# Mutating a minibinder against a Bifidobacterium relaxase domain protein

The target is a relaxase/mobilization nuclease domain-containing protein from Bifidobacterium.

Target sequence: MAVVKLGSKVKTNLAGTIRYVINPIKNGGGRLVYASYSHERHDANMLAEPMIHDLERCANGLRANGVLALHLKHSFSPDENVTAEQVHELGVMLAEAITGGDYKYVVSTHMDRHHLHNHIVICAANRRSGRKDAPYPQEHRPMACYQRRTVPSRGPERAEEPRC

Starting binder sequence: MPDESRYKVSRAVLEALIKLAIQAGVFDVRETGDYIEARPKDDDSDDPDDVFQFKLTSIGVPVNRSQLSRFLRDLFRALLFGDDDQ

Predicted starting complex, target first:
């Protein structure tokens, strides 16, 4: 019943794409917006700036090989017995699974007459290295063998360490 | 406790990931009973972690973490660099 589609690759106007997906009219006045890297929920430029920063570190430009972000659409049939809050949580879980914590993303849940759906915008640049292709997703950042914590990195890095 | 067999993923998220994998066109996906397998196309590797497989049993589905991690890496690369005329 749920449908996930390849959206478009965002090649220009990243802030405009983010502005479209966080439109408060469709997402509970901003209640159903999540950004993996910011508490901002309403200002598209403020959400886009950290993604642009990562992209600028990658190949010295916003458009190295042309892709700024991936835009996914995660739709639910009106026949599904789900709430907007459940849909939103699933969209965030999907974005976190795909990115492994290595890419900035924004999830916005839209409510319309026919179905609930998530818009997921994922920066094409790795948040630590600025690389455009995905490294191996590191669900558990290797705390013992990877030391990037307080050295002059600005990234808010969190280890996804298993709680076991 | 590095226990790969205890990592659970929401069934709804797994179904979404599999649908993306089918749309991305770089995986062969098979379903046999309650068992799903996603194998990269044209993969000659004998490494068991190159294949992502699981059973759809409940809301929280146990998955092999190494298989999932490789699957997600390959899927994300396919989504970023694959054909975008769809």

All structures here are computed, and every effect on binding is a prediction drawn from them rather than a measurement.

## Glutamate in place of Asp84

The binder's loop residue Asp84 grazes the target's Lys9 and Lys11. With glutamate there, is predicted binding better or worse than for the starting baseline?

Much worse, and the baseline stays. No reliable bound arrangement emerges. Glutamate keeps the charge and only lengthens the side chain, so these faint contacts do not explain the loss.

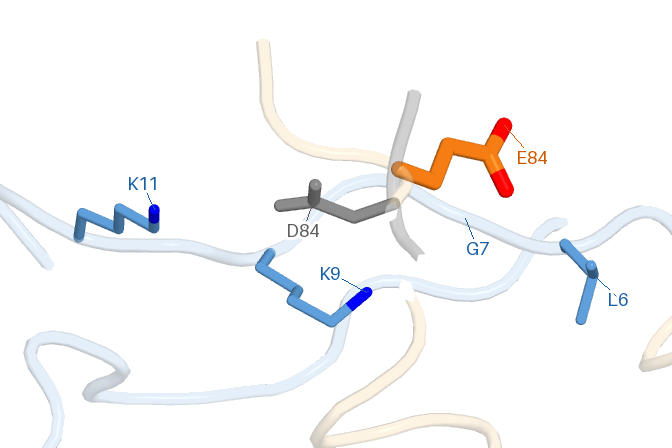
Glutamate in place of Asp84 near target Lys9 and Lys11, with the old side chain gray, the new one orange and target residues blue. The close-ups each come from a single predicted structure, whose polar contacts are dashed; the text follows the consensus of the predictions, so the two can differ.

## Alanine in place of Arg73, leucine in place of Phe81

In the binder's second helix, Arg73 has no lasting target contact and Phe81 rests against the target's Asp133. Will alanine at 73 and leucine at 81 strengthen the modelled binding?

No, it weakens, and neither is kept. The binder's placement becomes uncertain. Losing the broad ring or the positive charge could matter, but the two effects cannot be separated.

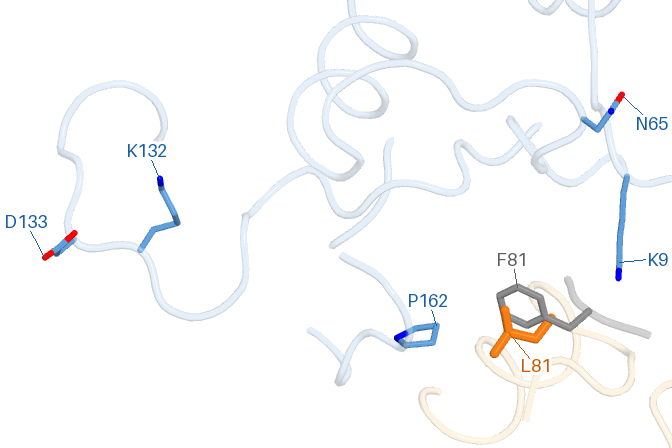
Leucine in place of Phe81, with target Lys9, Lys132 and Asp133.

## Histidine in place of Ala16, lysine in place of Leu68

Ala16, in the binder's first helix, sits against the target's Val4 and Leu94, while Leu68 in the second makes no consistent contact. Is a design with histidine at 16 and lysine at 68 expected to bind less or more avidly?

Far less avidly, so both are dropped. The complex cannot be modelled with confidence. Histidine may crowd a space suited to a methyl group, or the lysine may unsettle the binder's own fold.

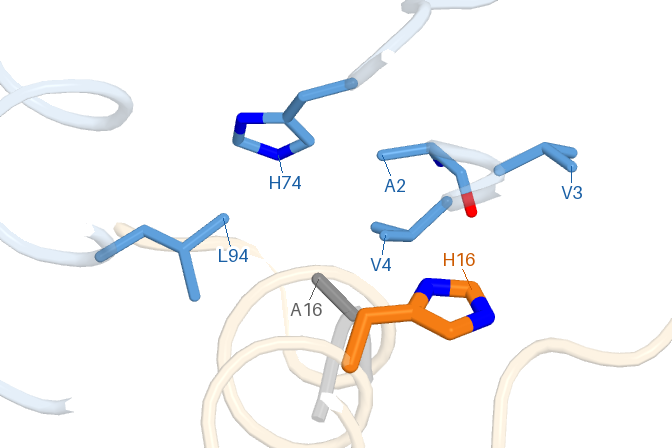
Histidine in place of Ala16, with target Val4, His74 and Leu94.

## Phenylalanine in place of Leu79, tyrosine in place of Phe81

Late in the binder's second helix, Leu79 meets the target's Leu6 and Leu70, and Phe81 meets its Asp133. Is predicted binding impaired by phenylalanine at 79 and tyrosine at 81?

Yes, it is impaired, and the baseline stands. No dependable pose is found. The added ring at 79 or hydroxyl at 81 may fit poorly, though neither is tested alone.

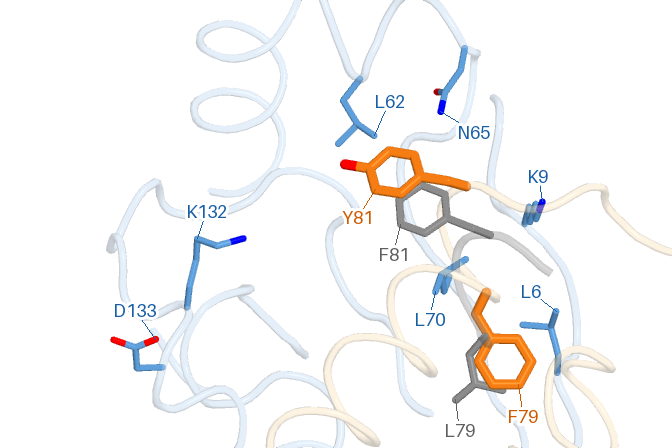
Phenylalanine in place of Leu79 and tyrosine in place of Phe81, with target Leu6, Leu70 and Asp133.

## Valine in place of Phe76, tryptophan in place of Arg77

The binder's second-helix Phe76 nestles among the target's Leu70, Ile98, Tyr103 and Ile122. Its neighbor Arg77 brushes target Ala134 and Pro135. Do valine at 76 and tryptophan at 77 make computed binding better or worse?

Binding drops sharply in the prediction, and both are discarded. The design has no trustworthy docking position. Valine probably leaves this hydrophobic pocket underfilled and is less at home in a helix, although the bulky tryptophan may share the blame.

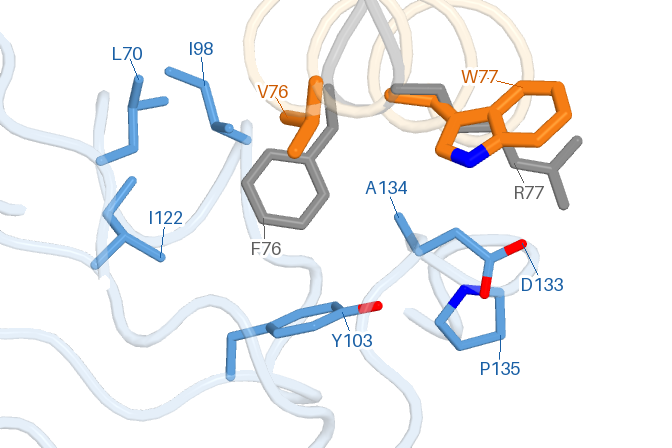
Valine in place of Phe76 and tryptophan in place of Arg77, overlaid on the earlier pose with target Leu70, Ile98, Tyr103 and Ile122.

## Methionine in place of Ala12, arginine in place of Ser69

Ala12 in the binder's first helix touches the target's Leu90, and Ser69 in the second has no stable contact. Will methionine at 12 and arginine at 69 let the binder engage more strongly in the prediction?

Yes, and this design becomes the baseline. Met12 keeps the Leu90 contact and also reaches the target's Phe76, while Arg69 finds no steady partner. The binder shifts, and its Leu79 leaves target Leu70. Extra hydrophobic burial by the long, flexible methionine is a plausible cause, but an indirect contribution from arginine remains possible.

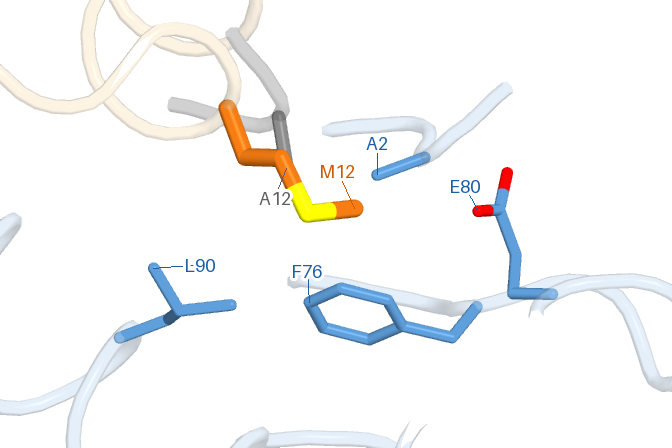
Methionine in place of Ala12, with target Phe76 and Leu90.

## Phenylalanine in place of Lys8, tryptophan in place of Phe76

Lys8, on the binder's first strand, skims target Ala144, Cys145 and Tyr146. The binder's Phe76 occupies the pocket of target Leu70, Ile98, Tyr103 and Ile122. With phenylalanine at 8 and tryptophan at 76, is predicted binding less or more avid?

Less avid, so neither is retained. Trp76 keeps the pocket contacts, adds target Ala124, Ala134 and Pro135, and hydrogen-bonds to Tyr103 and the Asp133 backbone. Phe8 makes only glancing contact. As the pose moves, binder Arg65 forms a salt bridge with target Glu139, and binder Leu80 engages target Val67 and Lys9.

However, binder Met12 loses target Phe76, and binder Leu72 loses target Ala97. Those losses may outweigh the gains, though either mutation could cause them.

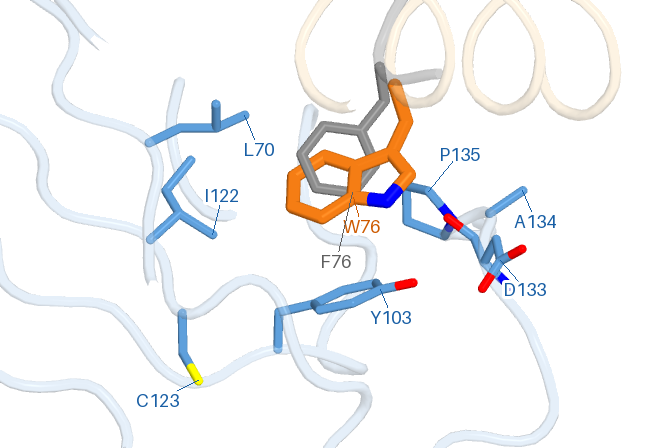
Tryptophan in place of Phe76, with target Leu70, Tyr103, Ile122 and Asp133.

## Proline in place of Ala16, glutamate in place of Leu17

In the binder's first helix, Ala16 contacts target Val4 and Leu94, and Leu17 contacts target Leu94 and Ile98. Is modelled binding impaired by proline at 16 and glutamate at 17?

Yes, severely, and the baseline is unchanged. No credible complex emerges. Proline disrupts helical hydrogen bonding and glutamate brings charge to a hydrophobic surface, so either might be enough.

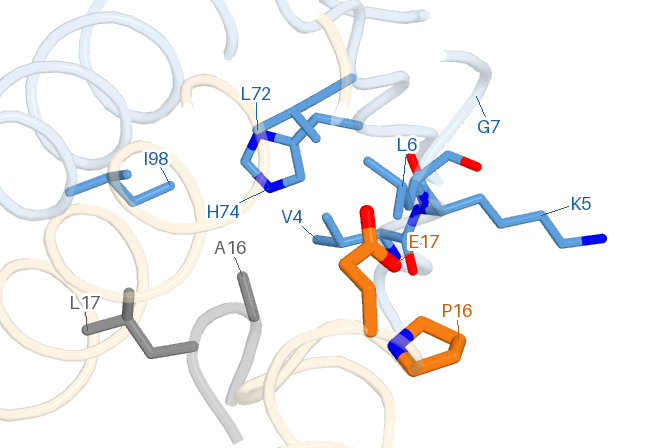
Proline in place of Ala16 and glutamate in place of Leu17, overlaid on the earlier pose with target Val4, Leu72 and Ile98.

## Valine in place of Lys8

The binder's Lys8 only brushes the target's Ala144 to Tyr146. With valine there as the sole mutation, is expected binding better or worse?

Worse, so lysine stays. Val8 grazes target Cys145, and the binder repositions. Its Leu17, Leu20 and Arg73 gain target Ala97, Lys5 and Tyr136 respectively, but its Met12 again loses target Phe76. Both designs with a hydrophobic residue at 8 lose that contact, suggesting that lysine indirectly supports the baseline's placement.

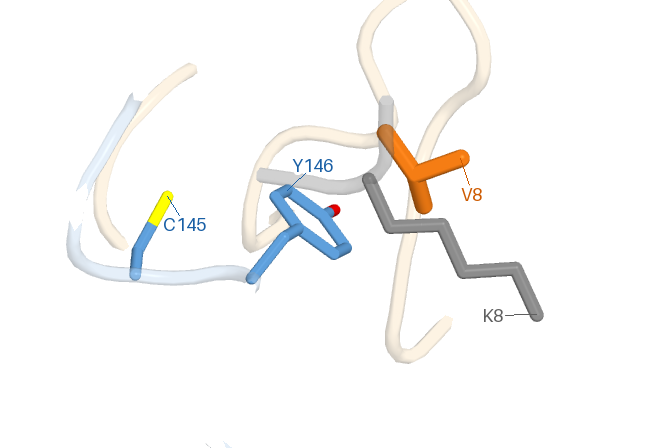
Valine in place of Lys8, with target Cys145 and Tyr146.

## Leucine in place of Ser10, alanine in place of Leu72

Ser10, on the binder's first strand, lightly touches target Leu90 and Ala144. The binder's second-helix Leu72 leans on target Ala97. Will leucine at 10 and alanine at 72 give stronger predicted engagement?

No, weaker, and both are set aside. Leu10 settles against target Met93, and in the altered pose binder Val9 gains target Glu89 and Leu90 while binder Leu79 regains target Leu70. Ala72, however, hardly reaches target Ala97 and Ile98. That lost packing may be the cost, though it is not isolated.

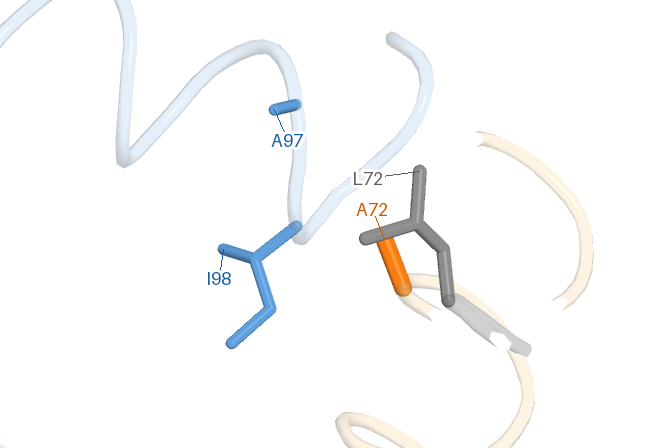
Alanine in place of Leu72 near target Ala97 and Ile98, with the old binder overlaid on the new pose.

## Isoleucine in place of Ser10

The binder's Ser10 lies at the fringe of target Leu90 and Ala144. Is a design with isoleucine there predicted to bind less or more avidly?

About equally avidly, and the baseline keeps serine. Ile10 just grazes target Met93. With a shift in pose, binder Ser5 hydrogen-bonds to target Gln86, binder Lys8 to the target's Asn81 backbone, and binder Val9 meets target Leu90. These additions bring no clear benefit, suggesting that hydrophobic bulk at 10 is not enough.

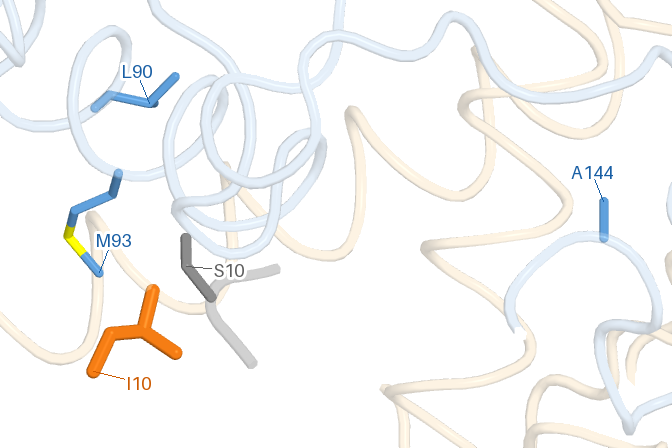
Isoleucine in place of Ser10, with target Leu90, Met93 and Ala144.

## Arginine in place of Leu20

Leu20, in the binder's first helix, lies against Val4 on a target strand. Is computed binding impaired by arginine there?

Yes, greatly, and leucine stays. The binder cannot be placed reliably. A long, charged side chain probably fits badly in these hydrophobic surroundings.

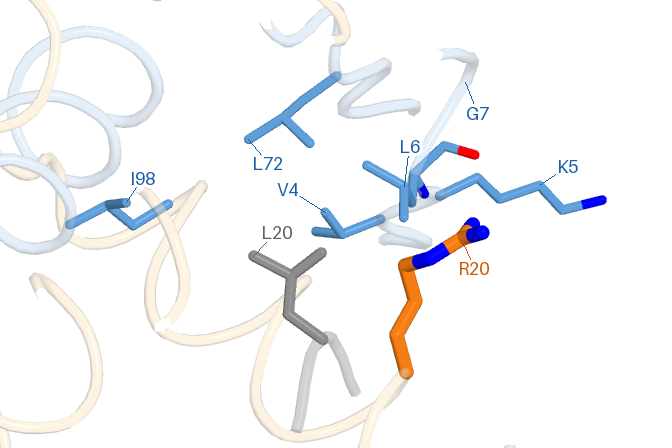
Arginine in place of Leu20, overlaid on the earlier pose with target Val4, Leu72 and Ile98.

## Methionine in place of Leu20 and Leu72

The binder's Leu20 touches target Val4, and the binder's Leu72 touches target Ala97. With methionine at both positions, is predicted binding better or worse?

Far worse, and neither is adopted. The pose changes, yet both original contacts survive. Met20 adds the target's Leu72 and Ile98, and Met72 also reaches Ile98. The contacts do not explain the drop; perhaps leucine's branched, less flexible shape fits better at one or both sites.

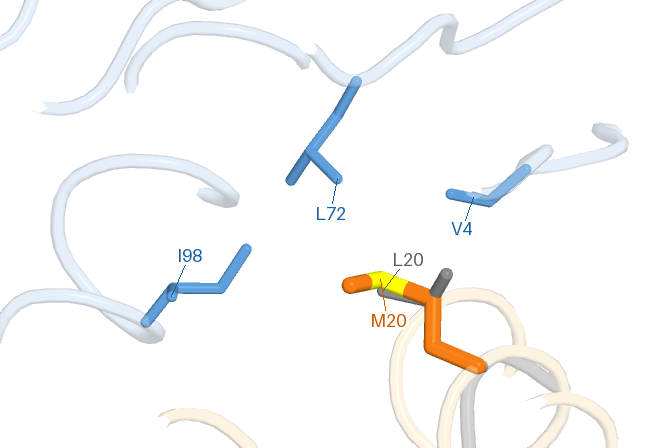
Methionine in place of Leu20 near target Val4, Leu72 and Ile98, with the old binder overlaid on the new pose.

## Tyrosine in place of Leu17

The binder's Leu17 rests on Leu94 and Ile98 of a target helix. Will tyrosine there let the modelled binder engage more strongly?

No, much less strongly, so leucine remains. No convincing bound structure results. The rigid ring and polar hydroxyl probably suit this spot less well than a compact aliphatic side chain.

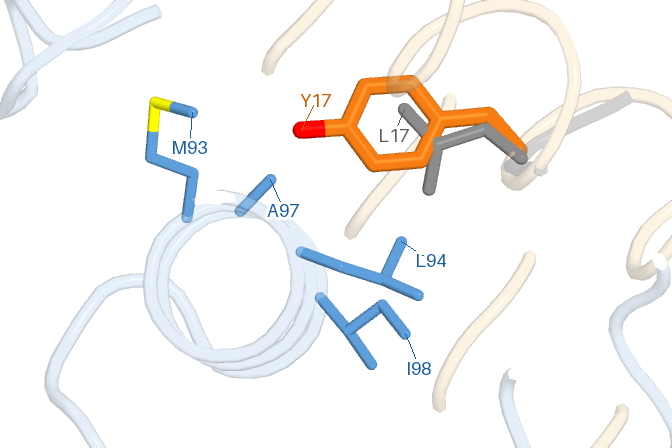
Tyrosine in place of Leu17, overlaid on the earlier pose with target Met93, Leu94, Ala97 and Ile98.

## Lysine in place of Leu79, isoleucine in place of Asp83

The binder's Leu79 contacts target Leu6, and Asp83 in the following loop brushes target Lys9. With lysine at 79 and isoleucine at 83, is expected binding less or more avid?

Far less avid, and the pair is dropped. The bound position is left in doubt. Together they replace a hydrophobic contact with a positive charge and remove a negative charge near Lys9, and either could be unfavorable.

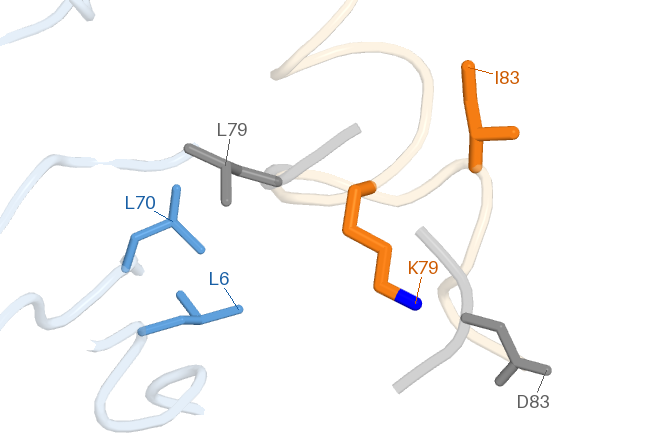
Lysine in place of Leu79 and isoleucine in place of Asp83, overlaid on the earlier pose with target Leu6 and Leu70.

## Asparagine in place of Ser10

The binder's Ser10 makes only faint contact with target Leu90 and Ala144. Is predicted binding impaired by asparagine there?

Not at all; it is enhanced, and this design becomes the baseline. The pose adjusts and Asn10 lies against target Met93. Leucine reached Met93 too, in a design that also changed position 72, while isoleucine grazed it without benefit. A modest polar side chain may suit this edge, but the contacts do not settle why.

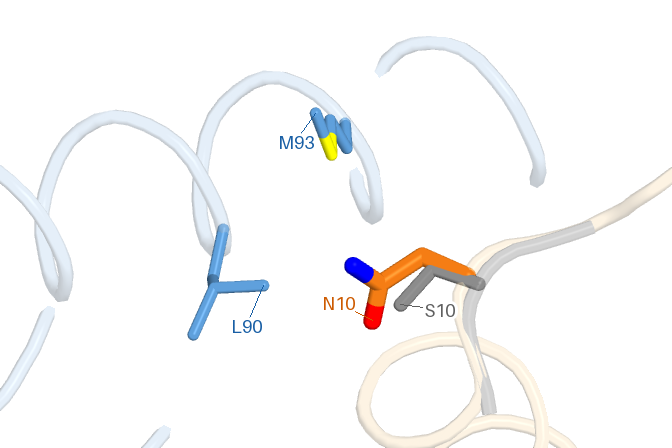
Asparagine in place of Ser10 near target Leu90 and Met93, with the old binder overlaid on the new pose.

## Valine in place of Tyr7, glutamine in place of Lys19

Tyr7 on the binder's first strand has no persistent target contact, while Lys19 in its first helix hydrogen-bonds to the target's Ala2 backbone. Do valine at 7 and glutamine at 19 make computed binding better or worse?

Better, and both join the baseline. In the shifted pose, Gln19 hydrogen-bonds to the backbone of target Ala2 and Val4 and also nestles against Val4. Its amide can both donate and accept hydrogen bonds, which plausibly suits a strand edge. Val7 has no steady contact, though it may contribute indirectly.

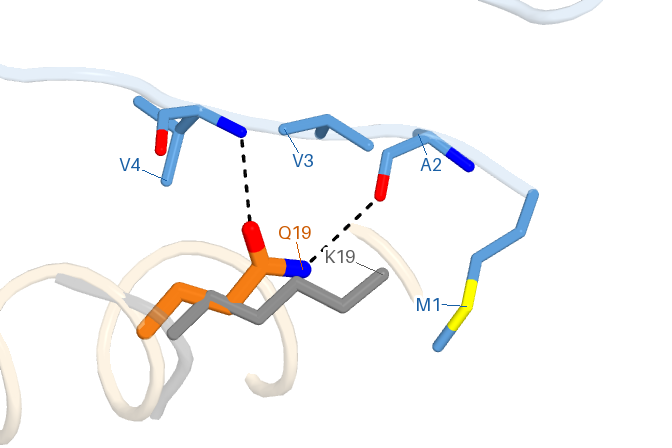
Glutamine in place of Lys19, with target Ala2, Val3 and Val4.

## The resulting design

The best design carries Val7, Asn10, Met12, Gln19 and Arg69. It is predicted to bind far better than the starting binder, with a confidently modelled interface.

Final binder sequence: MPDESRVKVNRMVLEALIQLAIQAGVFDVRETGDYIEARPKDDDSDDPDDVFQFKLTSIGVPVNRSQLRRFLRDLFRALLFGDDDQ

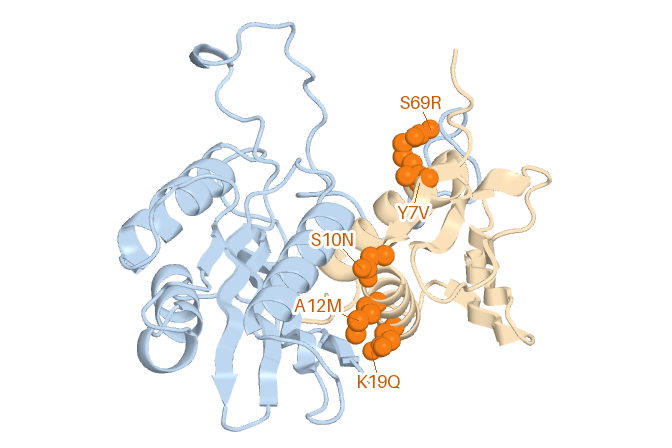
The whole final complex, with the target pale blue, the binder pale orange and side chains that differ from the start as orange spheres.

## What does this target want from a binder?

The predictions favor a closely fitted hydrophobic face on the binder's first helix. Met12 reaches target Phe76 and Leu90, Val13 covers Met93 and Leu94, and a small Ala16 fits against Val4 and Leu94. Leucine is favored at 17, against target Leu94 and Ile98, and at 20, against target Val4, Leu72 and Ile98.

Around that face, they favor neutral amides. Binder Gln19 and Gln23 hydrogen-bond to the target backbone at Ala2, Val4 and Leu6, and binder Asn10 sits against target Met93.

On the second helix, the favored design keeps Leu72 against target Ala97 and Phe76 in the pocket of target Leu70, Ile98, Tyr103 and Ile122. Binder Leu79 and Leu80 hold target Lys9 through backbone hydrogen bonds, with Leu80 also meeting Leu70 and Ala124. Binder Phe81 ends up against target Arg63.

The predictions argue against charge or large rings in the first helix's hydrophobic face, proline within that helix, hydrophobic replacements for binder Lys8, and even lengthening binder Asp84. Designs that alter binder positions 72, 76, 79 or 81 all fare worse, though each carries another mutation. Extra contacts alone are a poor guide, since several designs gain them with no improvement in predicted binding.